# Substitutions at a nanobody interface with a cyanobacterial DUF2605 protein

The target is a DUF2605 domain-containing protein from Cyanobacteriota, or possibly one domain of it: MPPDHPDNEADTQATLLAQVLSPLLDDFQYWFQRSLTLLEAGPLQGTSAEDQAKLLTRVQQAMAETQTAASLLAVTDGQVGVDPAQVMHWHALVAECWVVARRHRSLSS

The starting binder is a 115-residue nanobody: QLQLVESGGGLVQAGGSMRLSCAASRNIRHFDVGWHRQAPGKQRELVAKIVMGLTYYADSVKGRFTISRDNTKNTVYLQMNSLKVEDTAVYYCAALDPFDDDLYWGQGTQVTVSS

Folding the sequences together gives this model.
Amino acid sequence: MPPDHPDNEADTQATLLAQVLSPLLDDFQYWFQRSLTLLEAGPLQGTSAEDQAKLLTRVQQAMAETQTAASLLAVTDGQVGVDPAQVMHWHALVAECWVVARRHRSLSS
Amino acid sequence: QLQLVESGGGLVQAGGSMRLSCAASRNIRHFDVGWHRQAPGKQRELVAKIVMGLTYYADSVKGRFTISRDNTKNTVYLQMNSLKVEDTAVYYCAALDPFDDDLYWGQGTQVTVSS
Repeated sequence: MPPDHPDNEADTQATLLAQVLSPLLDDFQYWFQRSLTLLEAGPLQGTSAEDQAKLLTRVQQAMAETQTAASLLAVTDGQVGVDPAQVMHWHALVAECWVVARRHRSLSS
Repeated sequence: QLQLVESGGGLVQAGGSMRLSCAASRNIRHFDVGWHRQAPGKQRELVAKIVMGLTYYADSVKGRFTISRDNTKNTVYLQMNSLKVEDTAVYYCAALDPFDDDLYWGQGTQVTVSS
């Protein structure tokens, strides 16, 4: 029976990490999925075919990474976290995808 | 088809506090959200925003204002402390879908800070 009041600092830290990380990983997966849908739908205005293919590969890898991180977080009840540097890398990639998406839309209208 | 409605403005003494609310007509979890303000005769300026969970503030309000959101209520807040006369403005809520660049504005709420 798990305790109602965590008396162990490690258990409290794992619970807090899961409460913060799980929604963050969901949001990354949401944005990477929207990005994959865009990148796979056809050539983008304002981005070379080469750069589009490289970005697609990077987003595919990031989607797999976030899915793996979410699975590990879930099966370990928050005992396995994510390196903050990895989180910052995913944030930067999402921002890059937003720039590419907005450029495409502005040039297509 | 996103409507934003601000509330919570009014008259307050310098040094006082006020909390603004912005109710969205639907789920805005994945929108960038923010507050802007426009004083009489001036351009509308960014006050605070939330982008991918990160908060950003204009230099003039750092340490005094706090933006937050409650996605279960589709609501964005601006807590304003240590108010100054120069904070007097109409405050507008904004929401942006960063993929589509669709920017939505509320109608604004007046904040007046008296000395």

Residues are numbered sequentially along each chain, without an antibody numbering scheme. All structures and binding effects here are computed predictions, not experimental observations.

The site is helical and draws on two stretches of the target, Pro23 to Leu38 and Met88 to Arg105. It mixes hydrophobic residues, including Phe28, Trp31, Val94 and Trp98, with acidic Asp27 and basic Arg34, Arg102 and Arg105.

In the starting model, the binder's CDR1 places Arg29 and His30 at target Asp27, while CDR2 lays Val51 and Met52 against target Trp98. CDR3 sets Pro98 and Phe99 on both tryptophans, and its Asp97, Asp100 and Asp101 meet the target's arginines.

## 1. M52L

With M52L in CDR2, predicted affinity increases. Leucine keeps methionine's contacts with target His91, Val94 and Trp98, adding Phe28 and a backbone hydrogen bond to His91. Binder Leu54 also settles against His91. A branched, less flexible side chain may fit this hydrophobic patch more snugly. The variant becomes the current lead.

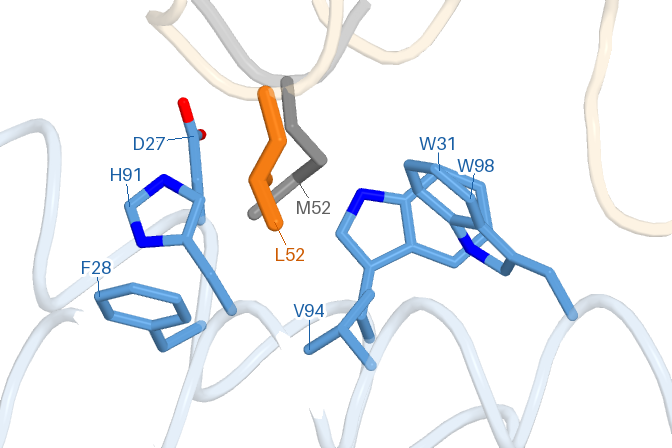
M52L with target Phe28, His91, Val94 and Trp98; the old side chain is gray, the new one orange and the target's residues blue. In every panel, a dashed line is a polar contact in that particular model; a bond that most other predictions lack is treated as absent in the text.

## 2. R29N/F99S

R29N/F99S, spanning CDR1 and CDR3, ranks worse than the current lead. Binder Asn29 loses arginine's salt bridge to target Asp27 and its hydrogen bond to the Pro23 backbone. Binder Ser99 makes hydrogen bonds with target Arg34 and Arg105, but of phenylalanine's broad packing only the Trp31 contact survives. Either loss could be responsible.

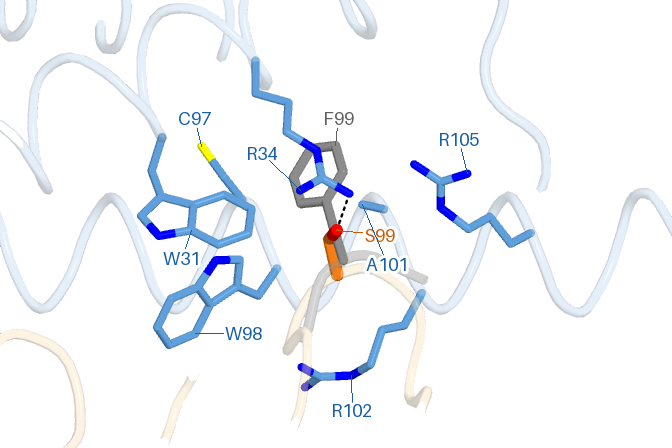
F99S with target Trp31, Arg34, Trp98, Ala101 and Arg105.

## 3. H30Y/L52M

Pairing a CDR1 substitution with a reversion in CDR2, H30Y/L52M underperforms in silico. The binder's new tyrosine lies against target Asp27, Tyr30 and Trp31 but lacks histidine's hydrogen bond to Asp27. Methionine this time retains leucine's contacts and adds target Trp31. The missing hydrogen bond may matter, although methionine has already ranked below leucine on its own.

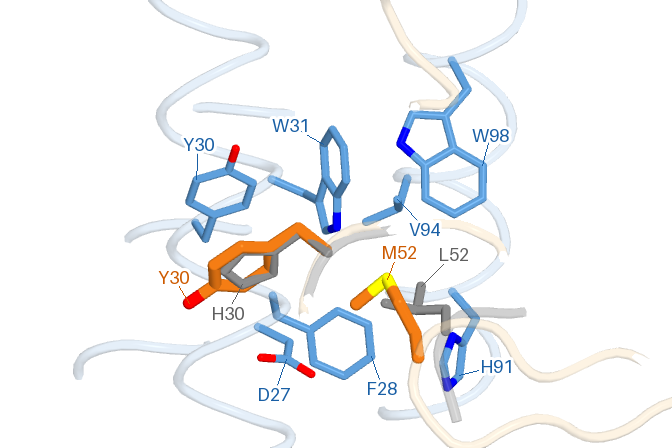
H30Y/L52M with target Asp27, Phe28, Tyr30, Trp31 and His91.

## 4. L52H/F99W

The modelled interface deteriorates sharply with L52H/F99W. Binder His52 hydrogen-bonds to target His91 but leaves Phe28 and Val94, and its CDR2 neighbours Val51 and Leu54 lose their packing. Binder Trp99 keeps all of phenylalanine's partners and adds target Arg105, while binder Arg29 shifts its salt bridge from target Asp27 to Asp26. The losses cluster in CDR2, though this variant alone cannot separate the substitutions.

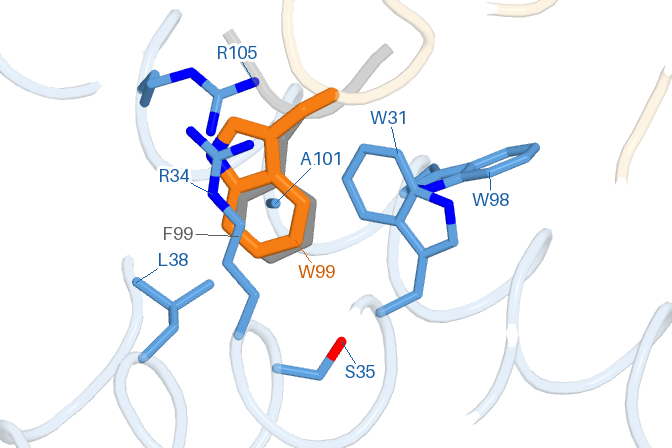
F99W with target Trp31, Arg34, Leu38, Trp98 and Arg105.

## 5. F99I

The CDR3 variant F99I is expected to be a much weaker binder. Isoleucine still touches target Trp31, Arg34 and Trp98 but falls short of Ser35, Leu38 and Ala101. The surrounding loop also loses its contacts with target Arg102 and a salt bridge to Arg105. Hydrophobicity alone seems insufficient here, probably because the surface calls for the reach of a ring.

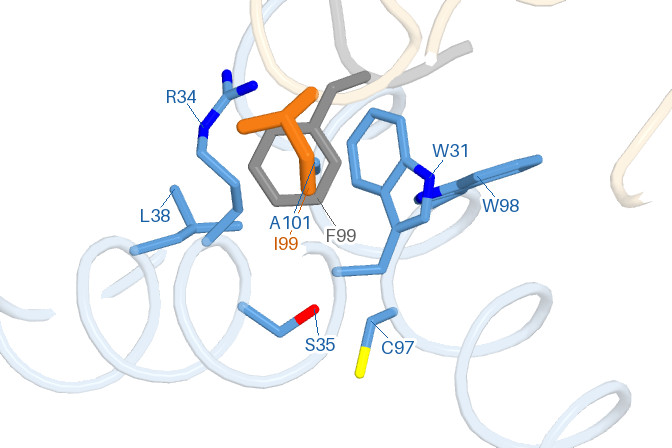
F99I with target Trp31, Arg34, Ser35, Leu38 and Ala101.

## 6. F99W

On its own, F99W ranks better and joins Leu52 in the current lead. Tryptophan meets the same target residues as phenylalanine, and binder Asp97 and Asp100 lose their salt bridges to target Arg34, so the contacts do not explain the gain. Perhaps the larger indole covers that surface more fully. Variant 4 differs from this one only by His52, which ties its large drop to L52H.

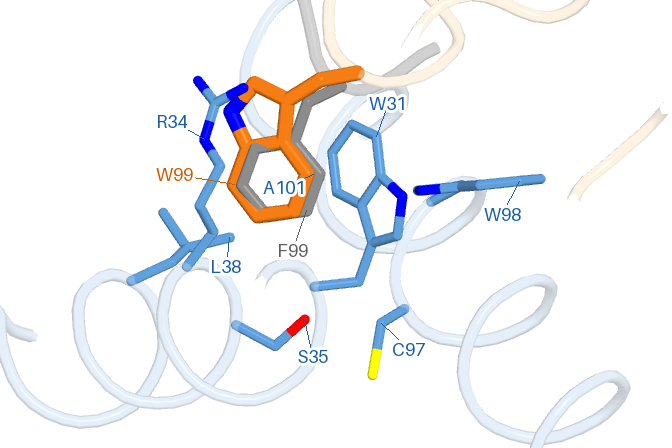
F99W with target Trp31, Arg34, Ser35, Leu38, Trp98 and Ala101.

## 7. D100T/D101G

D100T/D101G, in CDR3, outperforms the current lead in silico, and both substitutions are carried forward. Where binder Asp100 only grazed target Arg105, threonine rests against it and makes a backbone hydrogen bond. Binder Gly101 gives up most of aspartate's contact with target Arg102. Removing acids beside arginines might seem costly, but closer packing or a freer backbone could compensate. Neither substitution can be credited separately.

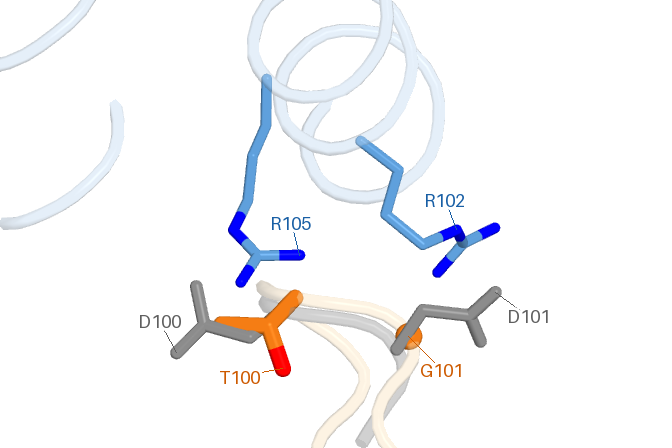
D100T/D101G with target Arg102 and Arg105.

## 8. L52I

Predicted affinity is essentially unchanged by L52I, so the current lead keeps leucine. Isoleucine holds target Phe28, Val94 and Trp98 and trades His91 for Trp31, while binder Val51 picks up the His91 contact. The patch appears to tolerate either branching pattern.

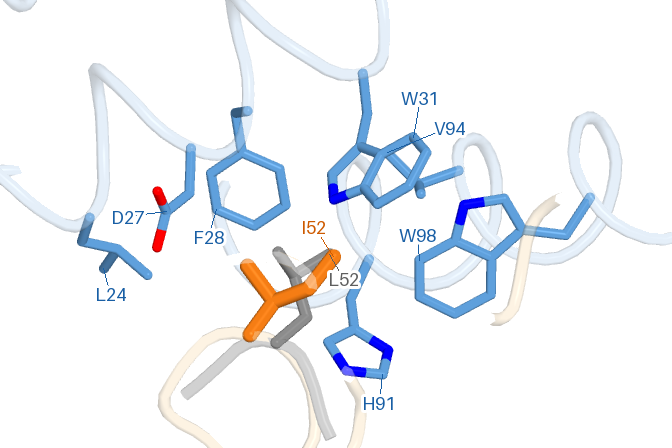
L52I with target Phe28, Trp31, His91, Val94 and Trp98.

## 9. R29H/W99Q

R29H/W99Q ranks far worse. Binder His29 hydrogen-bonds to target Asp27, but the salt bridge and the bond to Pro23 are gone. Binder Gln99 keeps target Trp31 and Ala101 and hydrogen-bonds to Arg34, yet loses Ser35 and Leu38. A new salt bridge from binder Asp102 to target Arg105 does not rescue the variant. As in variant 2, both loops lose contacts, so the cost cannot be apportioned.

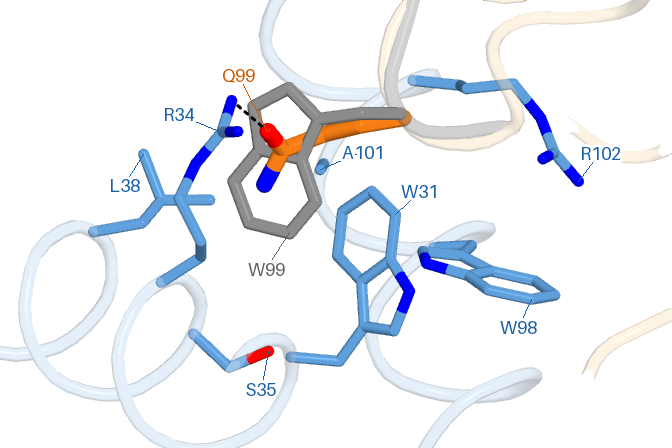
W99Q with target Trp31, Arg34, Ser35, Leu38 and Ala101.

## 10. T55I

With T55I in CDR2, the design ranks about the same, and the substitution is not kept. Neither threonine nor isoleucine makes lasting contact with the target, which probably explains the indifference. The salt bridge between binder Asp102 and target Arg105 appears again, without evident benefit.

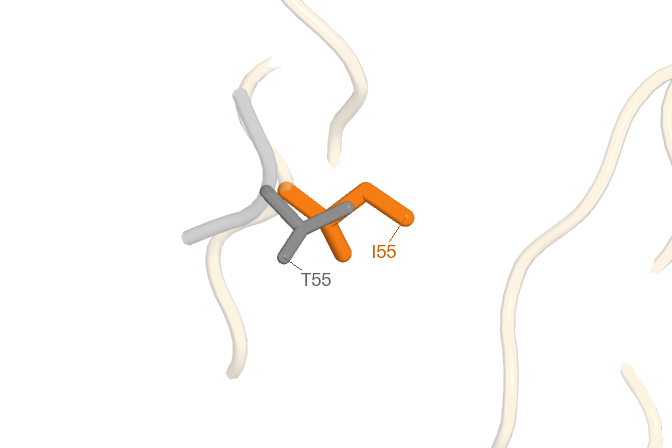
T55I, with no target residue near enough to be drawn.

## 11. L52Y/G101K

Predicted affinity decreases steeply for L52Y/G101K. Binder Tyr52 stays on target His91 and Trp98 but loses Phe28 and Val94, while binder Val51 and Leu54 come away from target Trp98 and Met88, respectively. This resembles His52 and suggests that a polar ring seats CDR2 poorly. Binder Lys101 lies against target Arg102, where like charges could add a penalty.

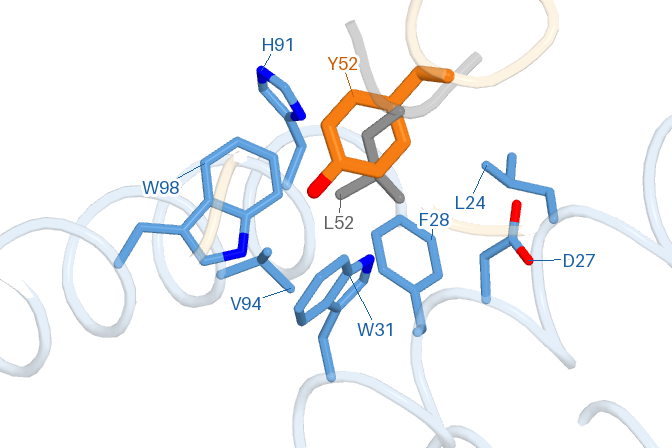
L52Y with target Phe28, His91, Val94 and Trp98.

## 12. P98M

P98M, in CDR3, is expected to give a weaker binder. Methionine preserves the contact with target Trp98 and the backbone hydrogen bond to Arg102, but loses proline's contact with Trp31. Proline also restricts the backbone, so it may help hold the loop in shape beside binder Trp99.

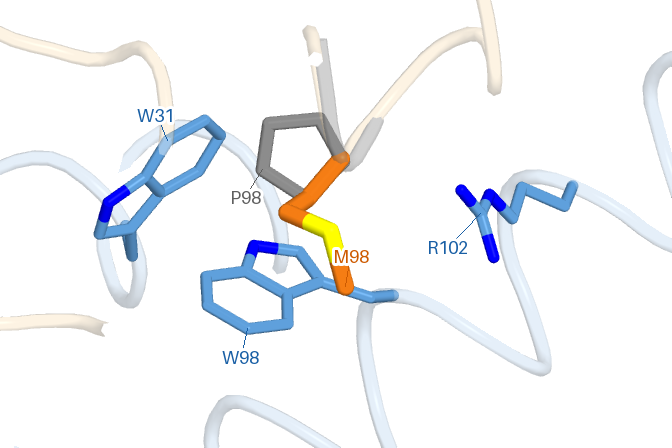
P98M with target Trp31, Trp98 and Arg102.

## 13. R29N

Taken alone, R29N underperforms in silico. The short, neutral asparagine has no persistent contact with the target, whereas arginine reaches both the Asp27 carboxylate and the Pro23 backbone. This isolates a contribution from binder Arg29, probably owed to its length and positive charge together.

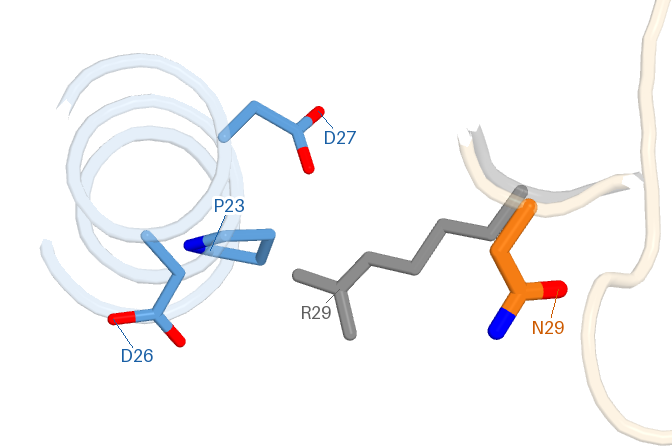
R29N with target Pro23, Asp26 and Asp27.

## 14. P98V/D102W

The CDR3 pair P98V/D102W ranks worse. Valine reproduces proline's contacts, including target Trp31. Binder Trp102 finds no stable partner where aspartate had brushed target Arg105, and binder Trp99 slips off target Ser35. A changed loop shape would fit both proline replacements, but the new tryptophan may carry its own cost.

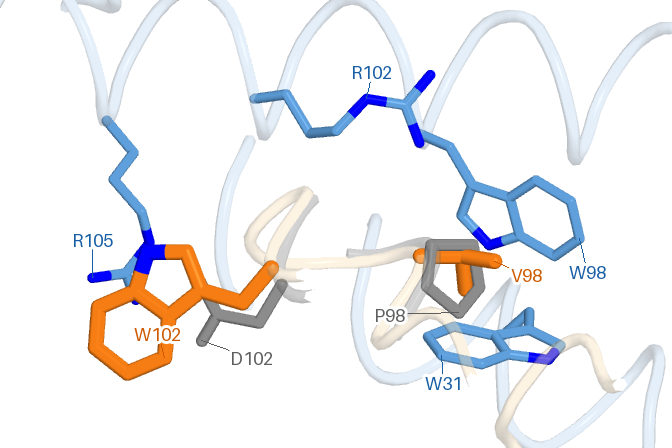
P98V/D102W with target Trp31, Trp98, Arg102 and Arg105.

## 15. L52Y/T100Q

With L52Y/T100Q, the modelled interface deteriorates markedly. Binder Tyr52 keeps target Val94 this time but again misses Phe28, and binder Val51 and Leu54 again lose target Trp98 and Met88. Binder Gln100, much like threonine, lies along target Arg105 and hydrogen-bonds to it. Tyrosine is the likelier cause, being common to this variant and variant 11, although neither isolates it.

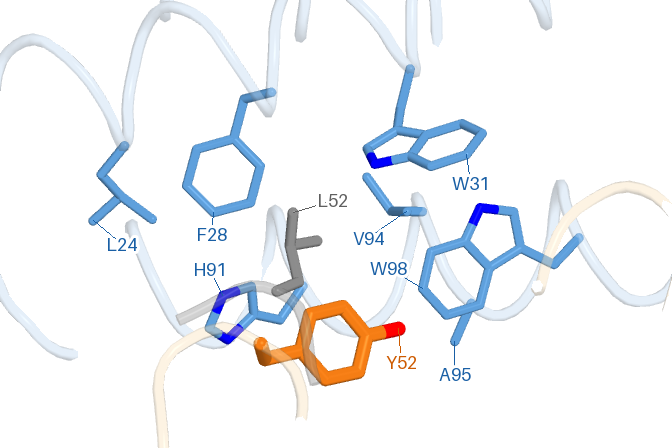
L52Y with target Phe28, Trp31, His91, Val94 and Trp98.

## 16. L52V

L52V performs on a par with the current lead in silico, and leucine stays. The smaller valine loses target Val94 but still reaches Phe28, His91 and Trp98. Together with isoleucine, it suggests that a compact, branched aliphatic shape matters more here than exact length.

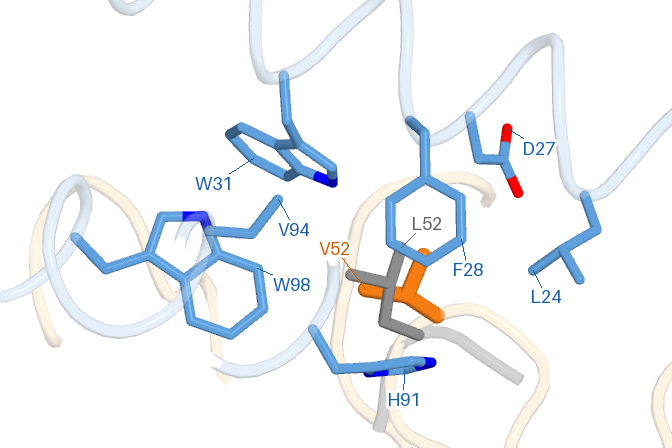
L52V with target Phe28, His91, Val94 and Trp98.

## 17. R29T/H30M

For R29T/H30M in CDR1, predicted affinity decreases. Binder Thr29 no longer engages the target. Binder Met30 touches target Asp27, Tyr30 and Trp31 but cannot supply histidine's hydrogen bond. Target Asp27 thus loses both of its polar partners in this loop, a plausible reason for the decline.

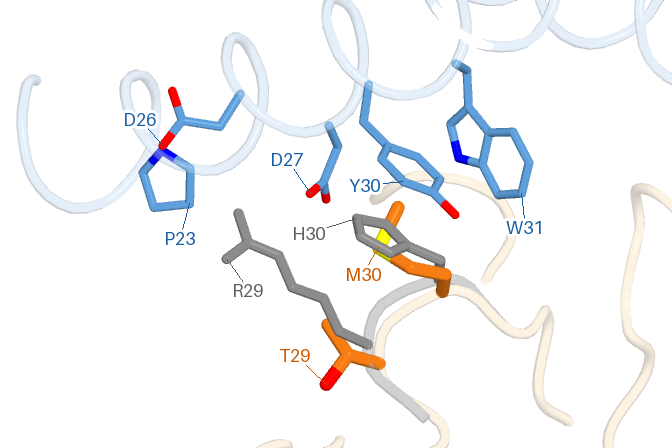
R29T/H30M with target Pro23, Asp27, Tyr30 and Trp31.

## 18. L52F/W99F

L52F/W99F ranks worse than the current lead. Binder Phe52 keeps leucine's partners and adds target Leu24, Asp27 and Trp31, but binder Val51 and Leu54 lose their packing, as though the ring displaces its neighbours. Binder Phe99 covers tryptophan's partners plus target Trp98, and salt bridges form to target Arg34 and Arg105. Phenylalanine has already ranked below tryptophan at position 99, so the reversion alone might account for the result.

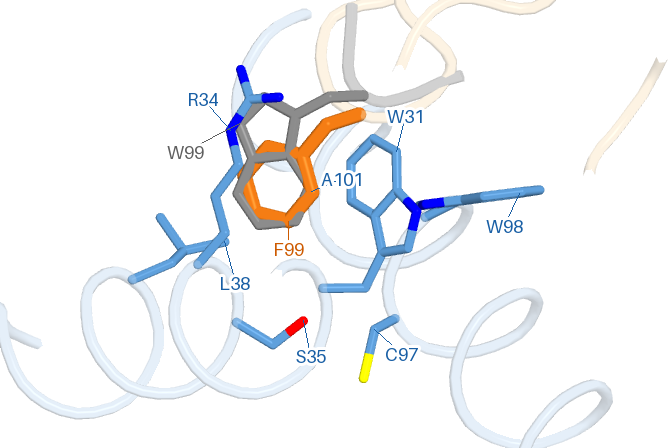
W99F with target Trp31, Arg34, Ser35, Leu38, Trp98 and Ala101.

## The final design

The best design is variant 7, carrying M52L/F99W/D100T/D101G: QLQLVESGGGLVQAGGSMRLSCAASRNIRHFDVGWHRQAPGKQRELVAKIVLGLTYYADSVKGRFTISRDNTKNTVYLQMNSLKVEDTAVYYCAALDPWTGDLYWGQGTQVTVSS

It ranks far better than the starting nanobody, and its interface is predicted with confidence.

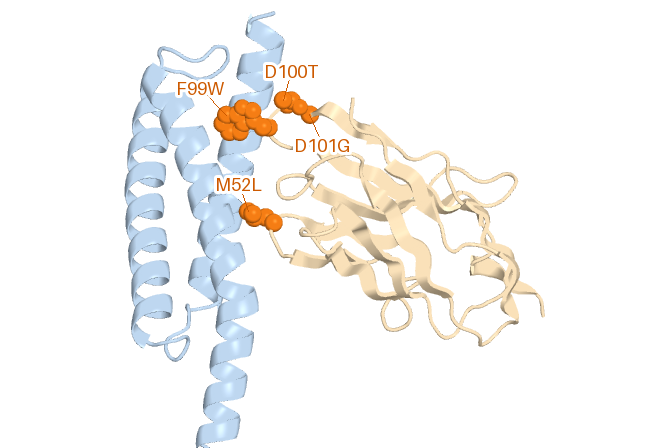
The final complex, with the target pale blue, the binder pale orange and the side chains changed by M52L/F99W/D100T/D101G as orange spheres.

## What this target wants from a binder

In CDR3, the predictions favor a large aromatic at binder position 99, tryptophan above phenylalanine, spread across target Trp31, Arg34, Ser35, Leu38 and Ala101. Proline is preferred at binder position 98, against the target's Trp31 and Trp98. Binder Thr100 and Gly101 are favored as a pair over aspartates, with the threonine on target Arg105.

In CDR2, they favor leucine, isoleucine or valine at position 52, reaching target Phe28 and Trp98 while leaving binder Val51 and Leu54 in contact. In CDR1, they favor Arg29 for target Asp27 and Pro23 and, less certainly, a hydrogen-bonding histidine at position 30.

The modelled results argue against histidine at binder position 52, isoleucine at 99 and removal of Arg29. Tyrosine at 52 and serine or glutamine at 99 also look unfavorable, though only from paired substitutions. Extra contacts are no guarantee of improvement, and salt bridges to target Arg34 or Arg105 are a poor guide to predicted affinity.